User: A phenylalanine on a helix of Gyeongsanvirus internal virion protein A meets two helices of a 92-residue minibinder. How is the interface built around it?

Target: MNGLPSEMNLLLGFRTSNRLYAVVWGEEIVAVFGIGGVPGVIGFPWMLASPSLSKIRKSFLRECREYVAGMLQEYRHLENYVWAKNEVHIQWLKWLGFEFEPAAPFGINDEPFHRFYRSM

Starting binder: MFFEDFDEDDFDEEEDDDDDDFIEFDKNGKRVKKGKVFHELSPKELSLLKKEIKKYDSKMKKAVKKGDKKAASKTKKFILKELLKLLKKKKR

In silico complex, binder last:
């Protein structure tokens, strides 16, 4: 989405994260998420999800509110980018209370992305 | 870092906030909660994962550079399998 394959973004997420979570359903990892950055200053939450996450979507999103609240307490400011065409994740991020900037070119292919953020 | 999909997925417009998606039905048709779904890696587990994935950095880079989507997907699946193993060791 930032012009890199999801496989590379997974490795990047693992490498740069201070905290990492796996979402497990039916003996399968259906999502991985985490956060990098500098506690007390700025955090960069990220997530990769499979289609199988849809089977537990409602409970997943409800639980995510607690994780986002905890991340906000730890980092004080959260931000990242989401592909402007990923309508599902944009809706999820809005429901989780993130604010959005207008879409702008980003990444190696200059595809439209929204910066999203929350601050204490 | 970004919020991304492994694959594109449809958004479900019919949402019922009363449901608990972590619920399974037993053989009698009664609702039961599944066990723990969210698993945070400990600092030690995360450090081990970071060391383990270094073994696959070169293989993943080569597969992506060549456009070999099958090899890249295989490597990703193996890495996720290693992550699942780490999480299961936690219970022992």
């Amino acid at each position: 989405m930032n012009g890199l394959p999801s496989e590379m973004n997974l490795l990047l997420g693992f490498r740069t994260s201070n905290r990492l979570y796996a979402v497990v359903w039916g003996e399968e990892i259906v999502a991985v998420f985490g956060i990098g950055g500098v506690p007390g200053v700025i955090g960069f939450p990220w997530m990769l999800a499979s289609p199988s996450l849809s089977k537990i979507r409602k409970s997943f999103l409800r639980e995510c509110r607690e994780y986002v609240a905890g991340m906000l307490q730890e980092y004080r400011h959260l931000e990242n980018y989401v592909w402007a065409k990923n309508e599902v994740h944009i809706q999820w991020l809005k429901w989780l209370g993130f604010e959005f900037e207008p879409a702008a070119p980003f990444g190696i292919n200059d595809e439209p992305f929204h910066r999203f953020y929350r601050s204490m | 870092m970004f919020f991304e999909d492994f694959d594109e997925d449809d958004f479900d417009e019919e949402e019922d906030d009363d449901d608990d998606d972590f619920i399974e039905f037993d053989k009698n048709g009664k609702r039961v909660k599944k066990g723990k779904v969210f698993h945070e890696l400990s600092p030690k587990e995360l450090s081990l994962l970071k060391k383990e994935i270094k073994k696959y950095d070169s293989k993943m880079k080569k597969a992506v550079k060549k456009g070999d989507k099958k090899a890249a997907s295989k490597t990703k699946k193996f890495i996720l399998k290693e992550l699942l193993k780490l999480l299961k060791k936690k219970k022992r």

Model: That is target F14, which with target L10 and L11 forms a hydrophobic patch under binder L49, I53, I79 and L80. Binder V37, H39 and L41 pair with a target strand through backbone hydrogen bonds, and the binder's acidic, phenylalanine-rich N-terminal region stretches across the surface beyond. All structures and outcomes here are computed predictions, with no binding measurements behind them.

User: What does the binder mutation I79M do?

Model: The mutant is predicted to bind more tightly and becomes the current lead. In the binder's third helix, I79 lies against target L11 and F14. Methionine keeps both and reaches L10, so its longer, flexible side chain probably covers the patch more fully. Binder F6 also gains contacts with target S6, A31 and V32.

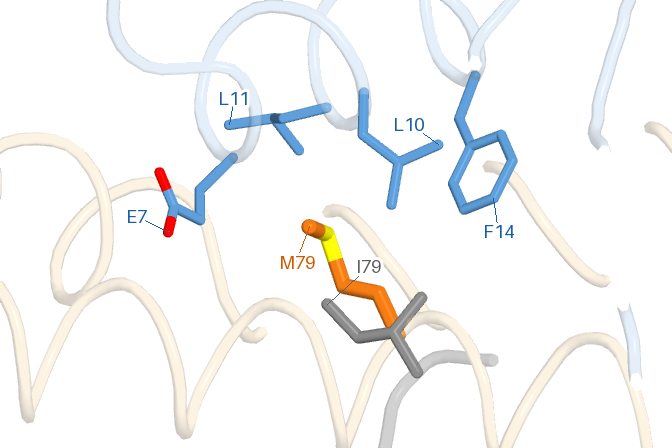
I79M, with the old side chain in gray, the new one in orange, and target E7, L10, L11 and F14 in blue. Throughout, dashed lines are the polar contacts of just the one model drawn; the text goes by what most predictions agree on, which may be fewer bonds.

User: What about H39E, in the pairing strand?

Model: Computed binding is essentially unchanged, so H39 stays. Glutamate loses histidine's contact with target V24 but keeps the backbone hydrogen bond to target A22, suggesting that the backbone matters most here.

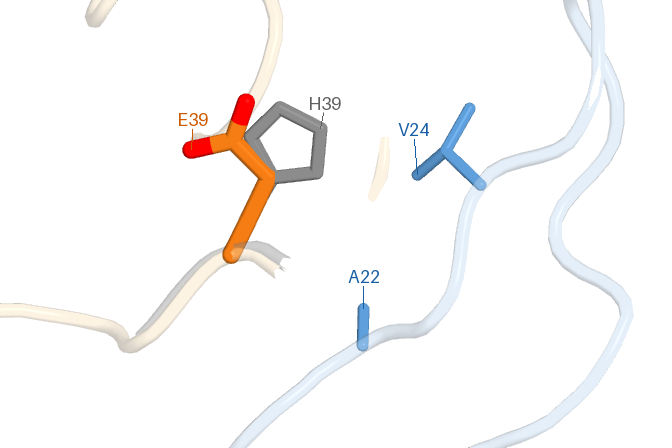
H39E beside target A22 and V24.

User: And L80A, in the third helix?

Model: Predicted binding is weaker, and the current lead keeps L80. Leucine rests against target L10, whereas alanine makes no lasting contact, probably because a methyl group is too short to reach. Binder F6 also loses target S6 and V32.

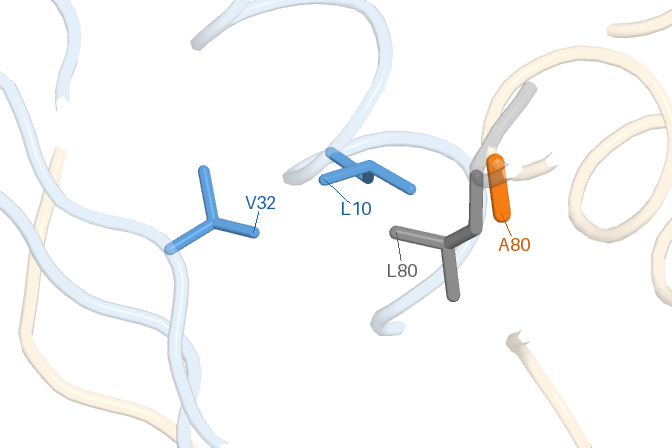
L80A with target L10 and V32.

User: How does D7L+D57Q fare?

Model: The pair is predicted to be damaging and is dropped. Binder D7, in a loop, only grazes target P51, while leucine settles against P51, S54 and W92. In the second helix, glutamine replaces D57's salt bridge to target R15 with a hydrogen bond and adds contact with target L11. Binder E4 also loses hydrogen bonds to target N9 and A49. The polar losses may outweigh the new packing, but neither mutation can be blamed alone.

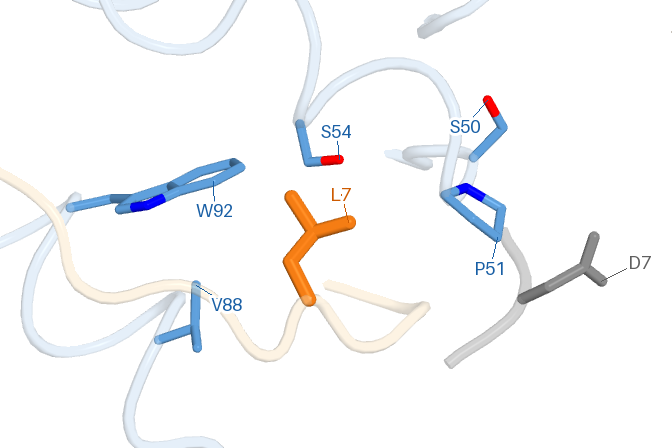
D7L with target S50, P51, S54, V88 and W92, the old binder overlaid on the new pose.

User: What happens with F11N, in the first helix?

Model: It is predicted to be tolerated, without a gain, so the current lead stands. Phenylalanine touches target P51 and V88, and asparagine lets go of both. That packing appears dispensable.

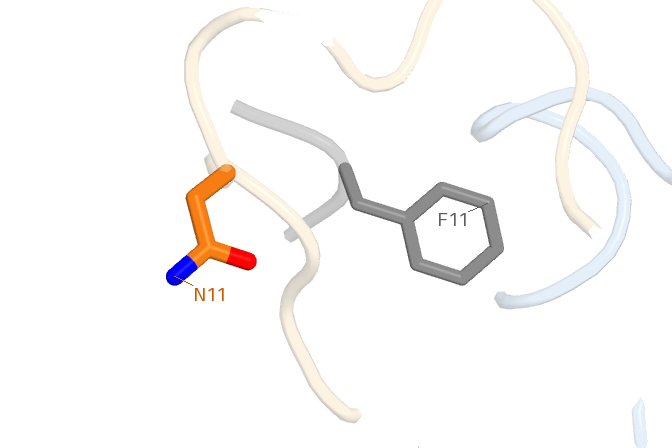
F11N, the old binder overlaid on the new pose.

User: And E40S, in the pairing strand?

Model: Predicted binding stays level, and E40 is retained. Serine gives up the salt bridge to target R19 while still touching target Y21, so the charge pair seems to add little.

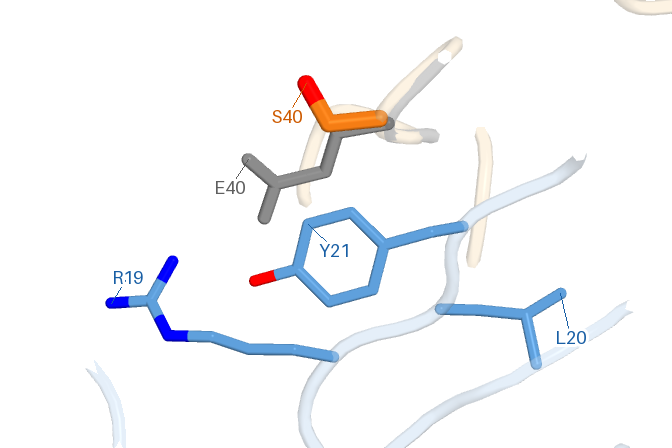
E40S with target R19, L20 and Y21.

User: What about E15L+E40M?

Model: Computed binding hardly moves, and neither mutation is kept. Binder loop residue E15 brushes target R57, whereas leucine meets target L61, R62 and W95. Methionine at 40, like serine, keeps target Y21 and loses the R19 salt bridge. The binder also repositions, with its F3 leaving target W46 and H89, so gains and losses may cancel.

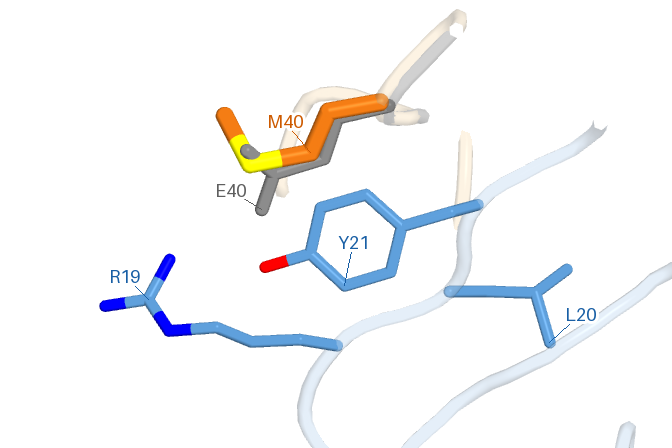
E40M with target R19, L20 and Y21.

User: What does I53M do in the second helix?

Model: This mutant is predicted to bind about as tightly as the current lead, which stays. Isoleucine contacts target L11 and F14, and methionine only F14, suggesting that this position need not reach L11.

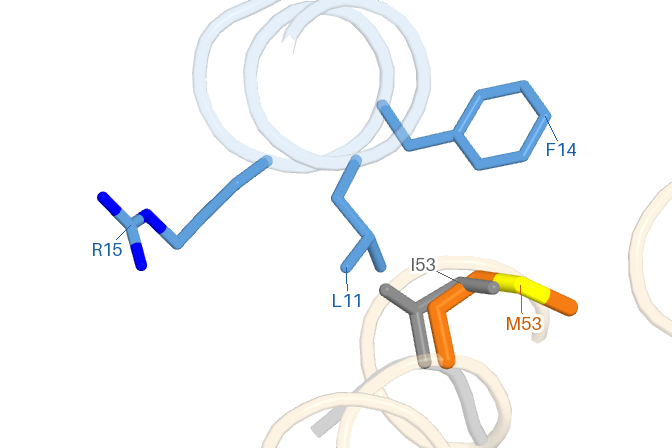
I53M beside target L11, F14 and R15.

User: How about F3L+D21K?

Model: Together they are predicted to be tolerated, but are not carried forward. Both sit in binder loops. F3 contacts target W46, M47, H89, L93 and F116, of which leucine retains only M47. Lysine loses D21's backbone hydrogen bond to target S59. The contacts do not explain why such losses cost so little.

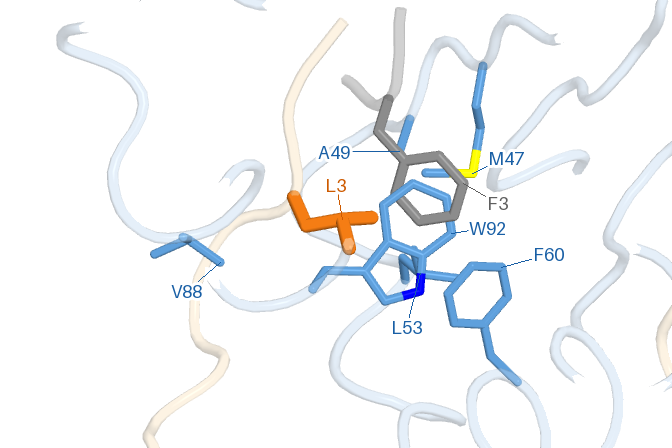
F3L with target M47, A49, L53, F60, V88 and W92, the old binder overlaid on the new pose.

User: And F22E+D57E?

Model: There is no clear change in predicted binding, so the current lead remains. Binder loop residue F22 lies against target W25, I56, S59 and E63, and glutamate holds none of them. At 57, glutamate loses the salt bridge to target R15 and touches target L11 instead. Neither the ring nor that bridge looks essential.

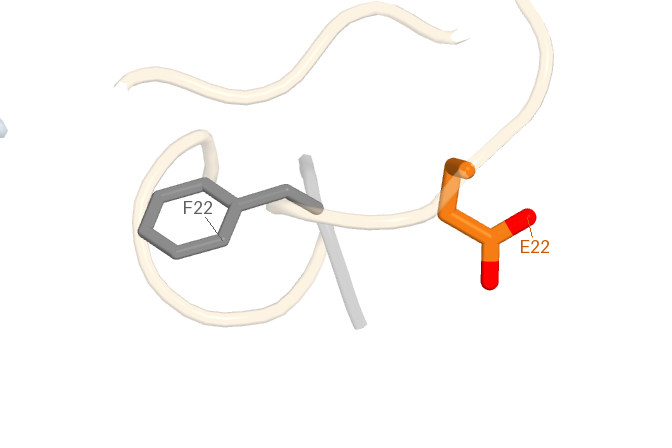
F22E, the old binder overlaid on the new pose.

User: What about F22M?

Model: Computed binding holds steady, and F22 stays. Methionine preserves the contacts with target W25, I56 and S59, though not E63. This position appears to accept quite different side chains.

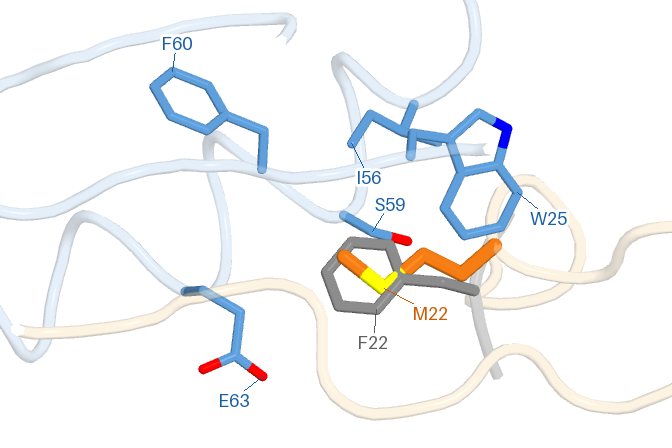
F22M with target W25, I56, S59, F60 and E63.

User: How does F11Y+I53T fare?

Model: Predicted binding is stronger, and both mutations join I79M in the current lead. Tyrosine at 11 loses target P51 and only skims V88. Threonine at 53 gives up target L11, keeps F14, and adds side-chain and backbone hydrogen bonds to target R15. Its methyl and hydroxyl groups plausibly suit this border between hydrophobic and polar surface. Binder L49 also gains target L20, and binder D57 gains target L11. No mutant separates the two mutations, so the credit belongs to the pair.

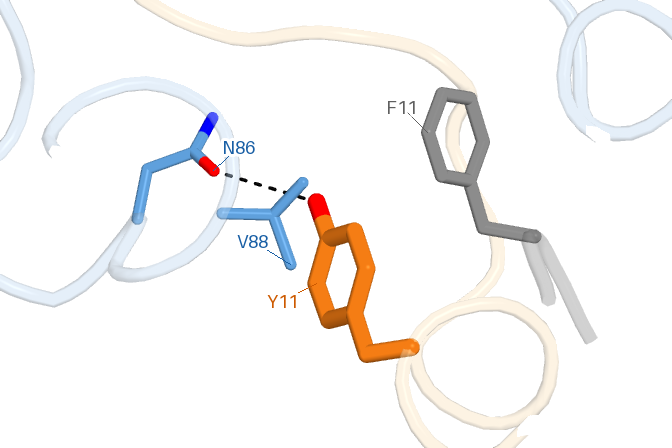
F11Y with target N86 and V88, the old binder overlaid on the new pose.

User: What happens with G35N+L84K?

Model: The combination is predicted to be neutral and is not adopted. Binder loop residue G35 has no stable partner, while asparagine forms a backbone hydrogen bond with target G26. In the third helix, lysine keeps L84's contact with target I29 and hydrogen-bonds to the backbone of target E27. Meanwhile binder F22 loses target I56, S59 and E63, so contacts seem mostly to be traded.

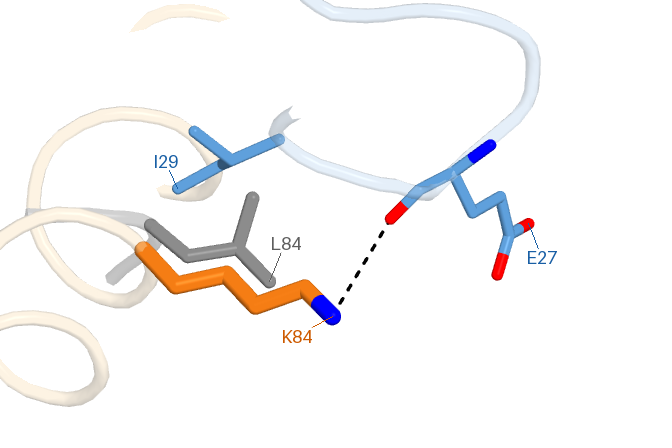
L84K beside target E27 and I29.

User: And G35N alone?

Model: Predicted binding is again about the same, so G35 stays. The backbone bond to target G26 reappears, and binder F22 loses target S59 and E63. That exchange therefore does not require L84K.

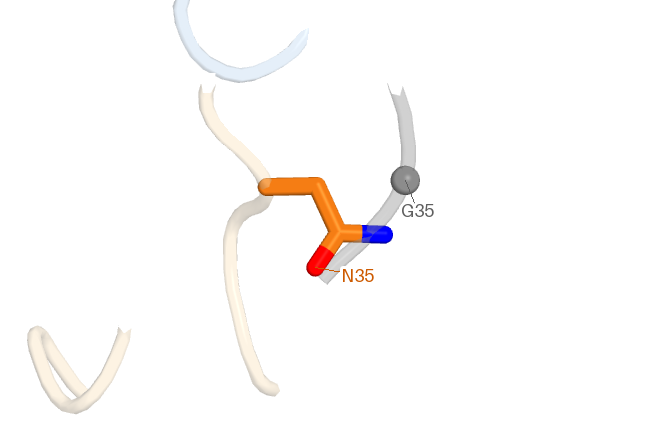
G35N, the old binder overlaid on the new pose.

User: What does F3L do by itself?

Model: It is predicted to be tolerated, leaving the current lead in place. In this lead, binder F3 already lacks a persistent contact, and leucine only brushes target W46, M47, N80 and Y81. There is probably little to lose.

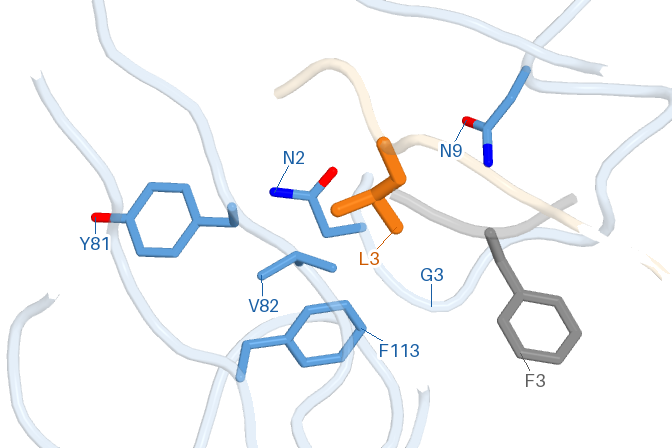
F3L with target N2, G3, N9, Y81, V82 and F113, the old binder overlaid on the new pose.

User: What about A72F, in the third helix?

Model: Computed binding goes down, so A72 stays. Both side chains touch target E7, but with phenylalanine, binder L49, D57 and L83 lose target L20, L11 and F14, respectively. A bulky ring beside that glutamate may disturb how both helices sit.

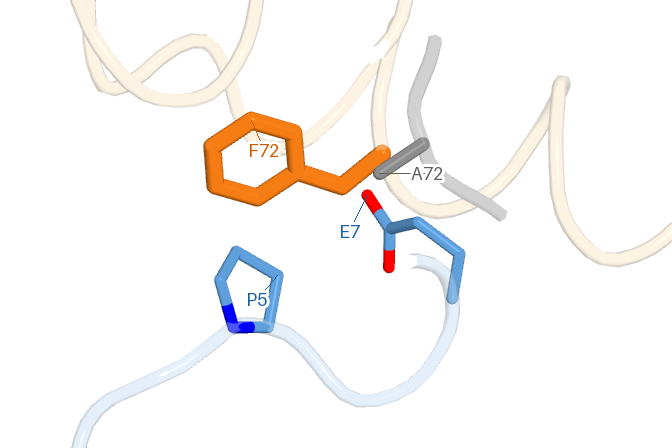
A72F beside target P5 and E7.

User: Which design is best overall, and what does this target want from a binder?

Model: The best is I79M+F11Y+I53T, which is predicted to bind more tightly than the start and has a confidently modelled interface.

Final binder: MFFEDFDEDDYDEEEDDDDDDFIEFDKNGKRVKKGKVFHELSPKELSLLKKETKKYDSKMKKAVKKGDKKAASKTKKFMLKELLKLLKKKKR

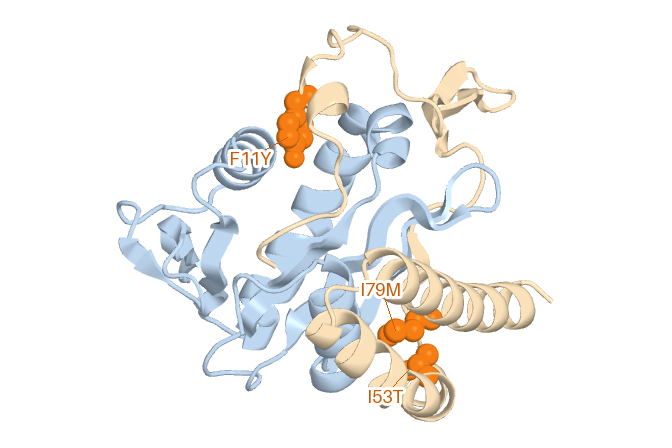
The final complex, with the target in pale blue, the binder in pale orange, and binder Y11, T53 and M79 as orange spheres.

The predictions favor hydrophobic coverage of target L10, L11 and F14 by the binder's second and third helices, with methionine at 79 and leucine at 80, alongside L49 and L83. They also favor threonine at binder 53, touching target F14 and hydrogen-bonding to R15, at least when paired with tyrosine at 11.

Binder V37, H39 and L41 supply backbone pairing with target V24, A22 and L20, while the side chains at binder 39 and 40 can vary. Binder F38 sits among target V23, F33, F60 and Y67, which suggests an aromatic anchor, though no mutant tests it. The rings at binder 3, 11 and 22 appear replaceable, and extra loop contacts bring no reliable predicted gain.

The predictions argue against trimming binder L80 to alanine, putting a bulky ring at binder 72, or combining D7L with D57Q.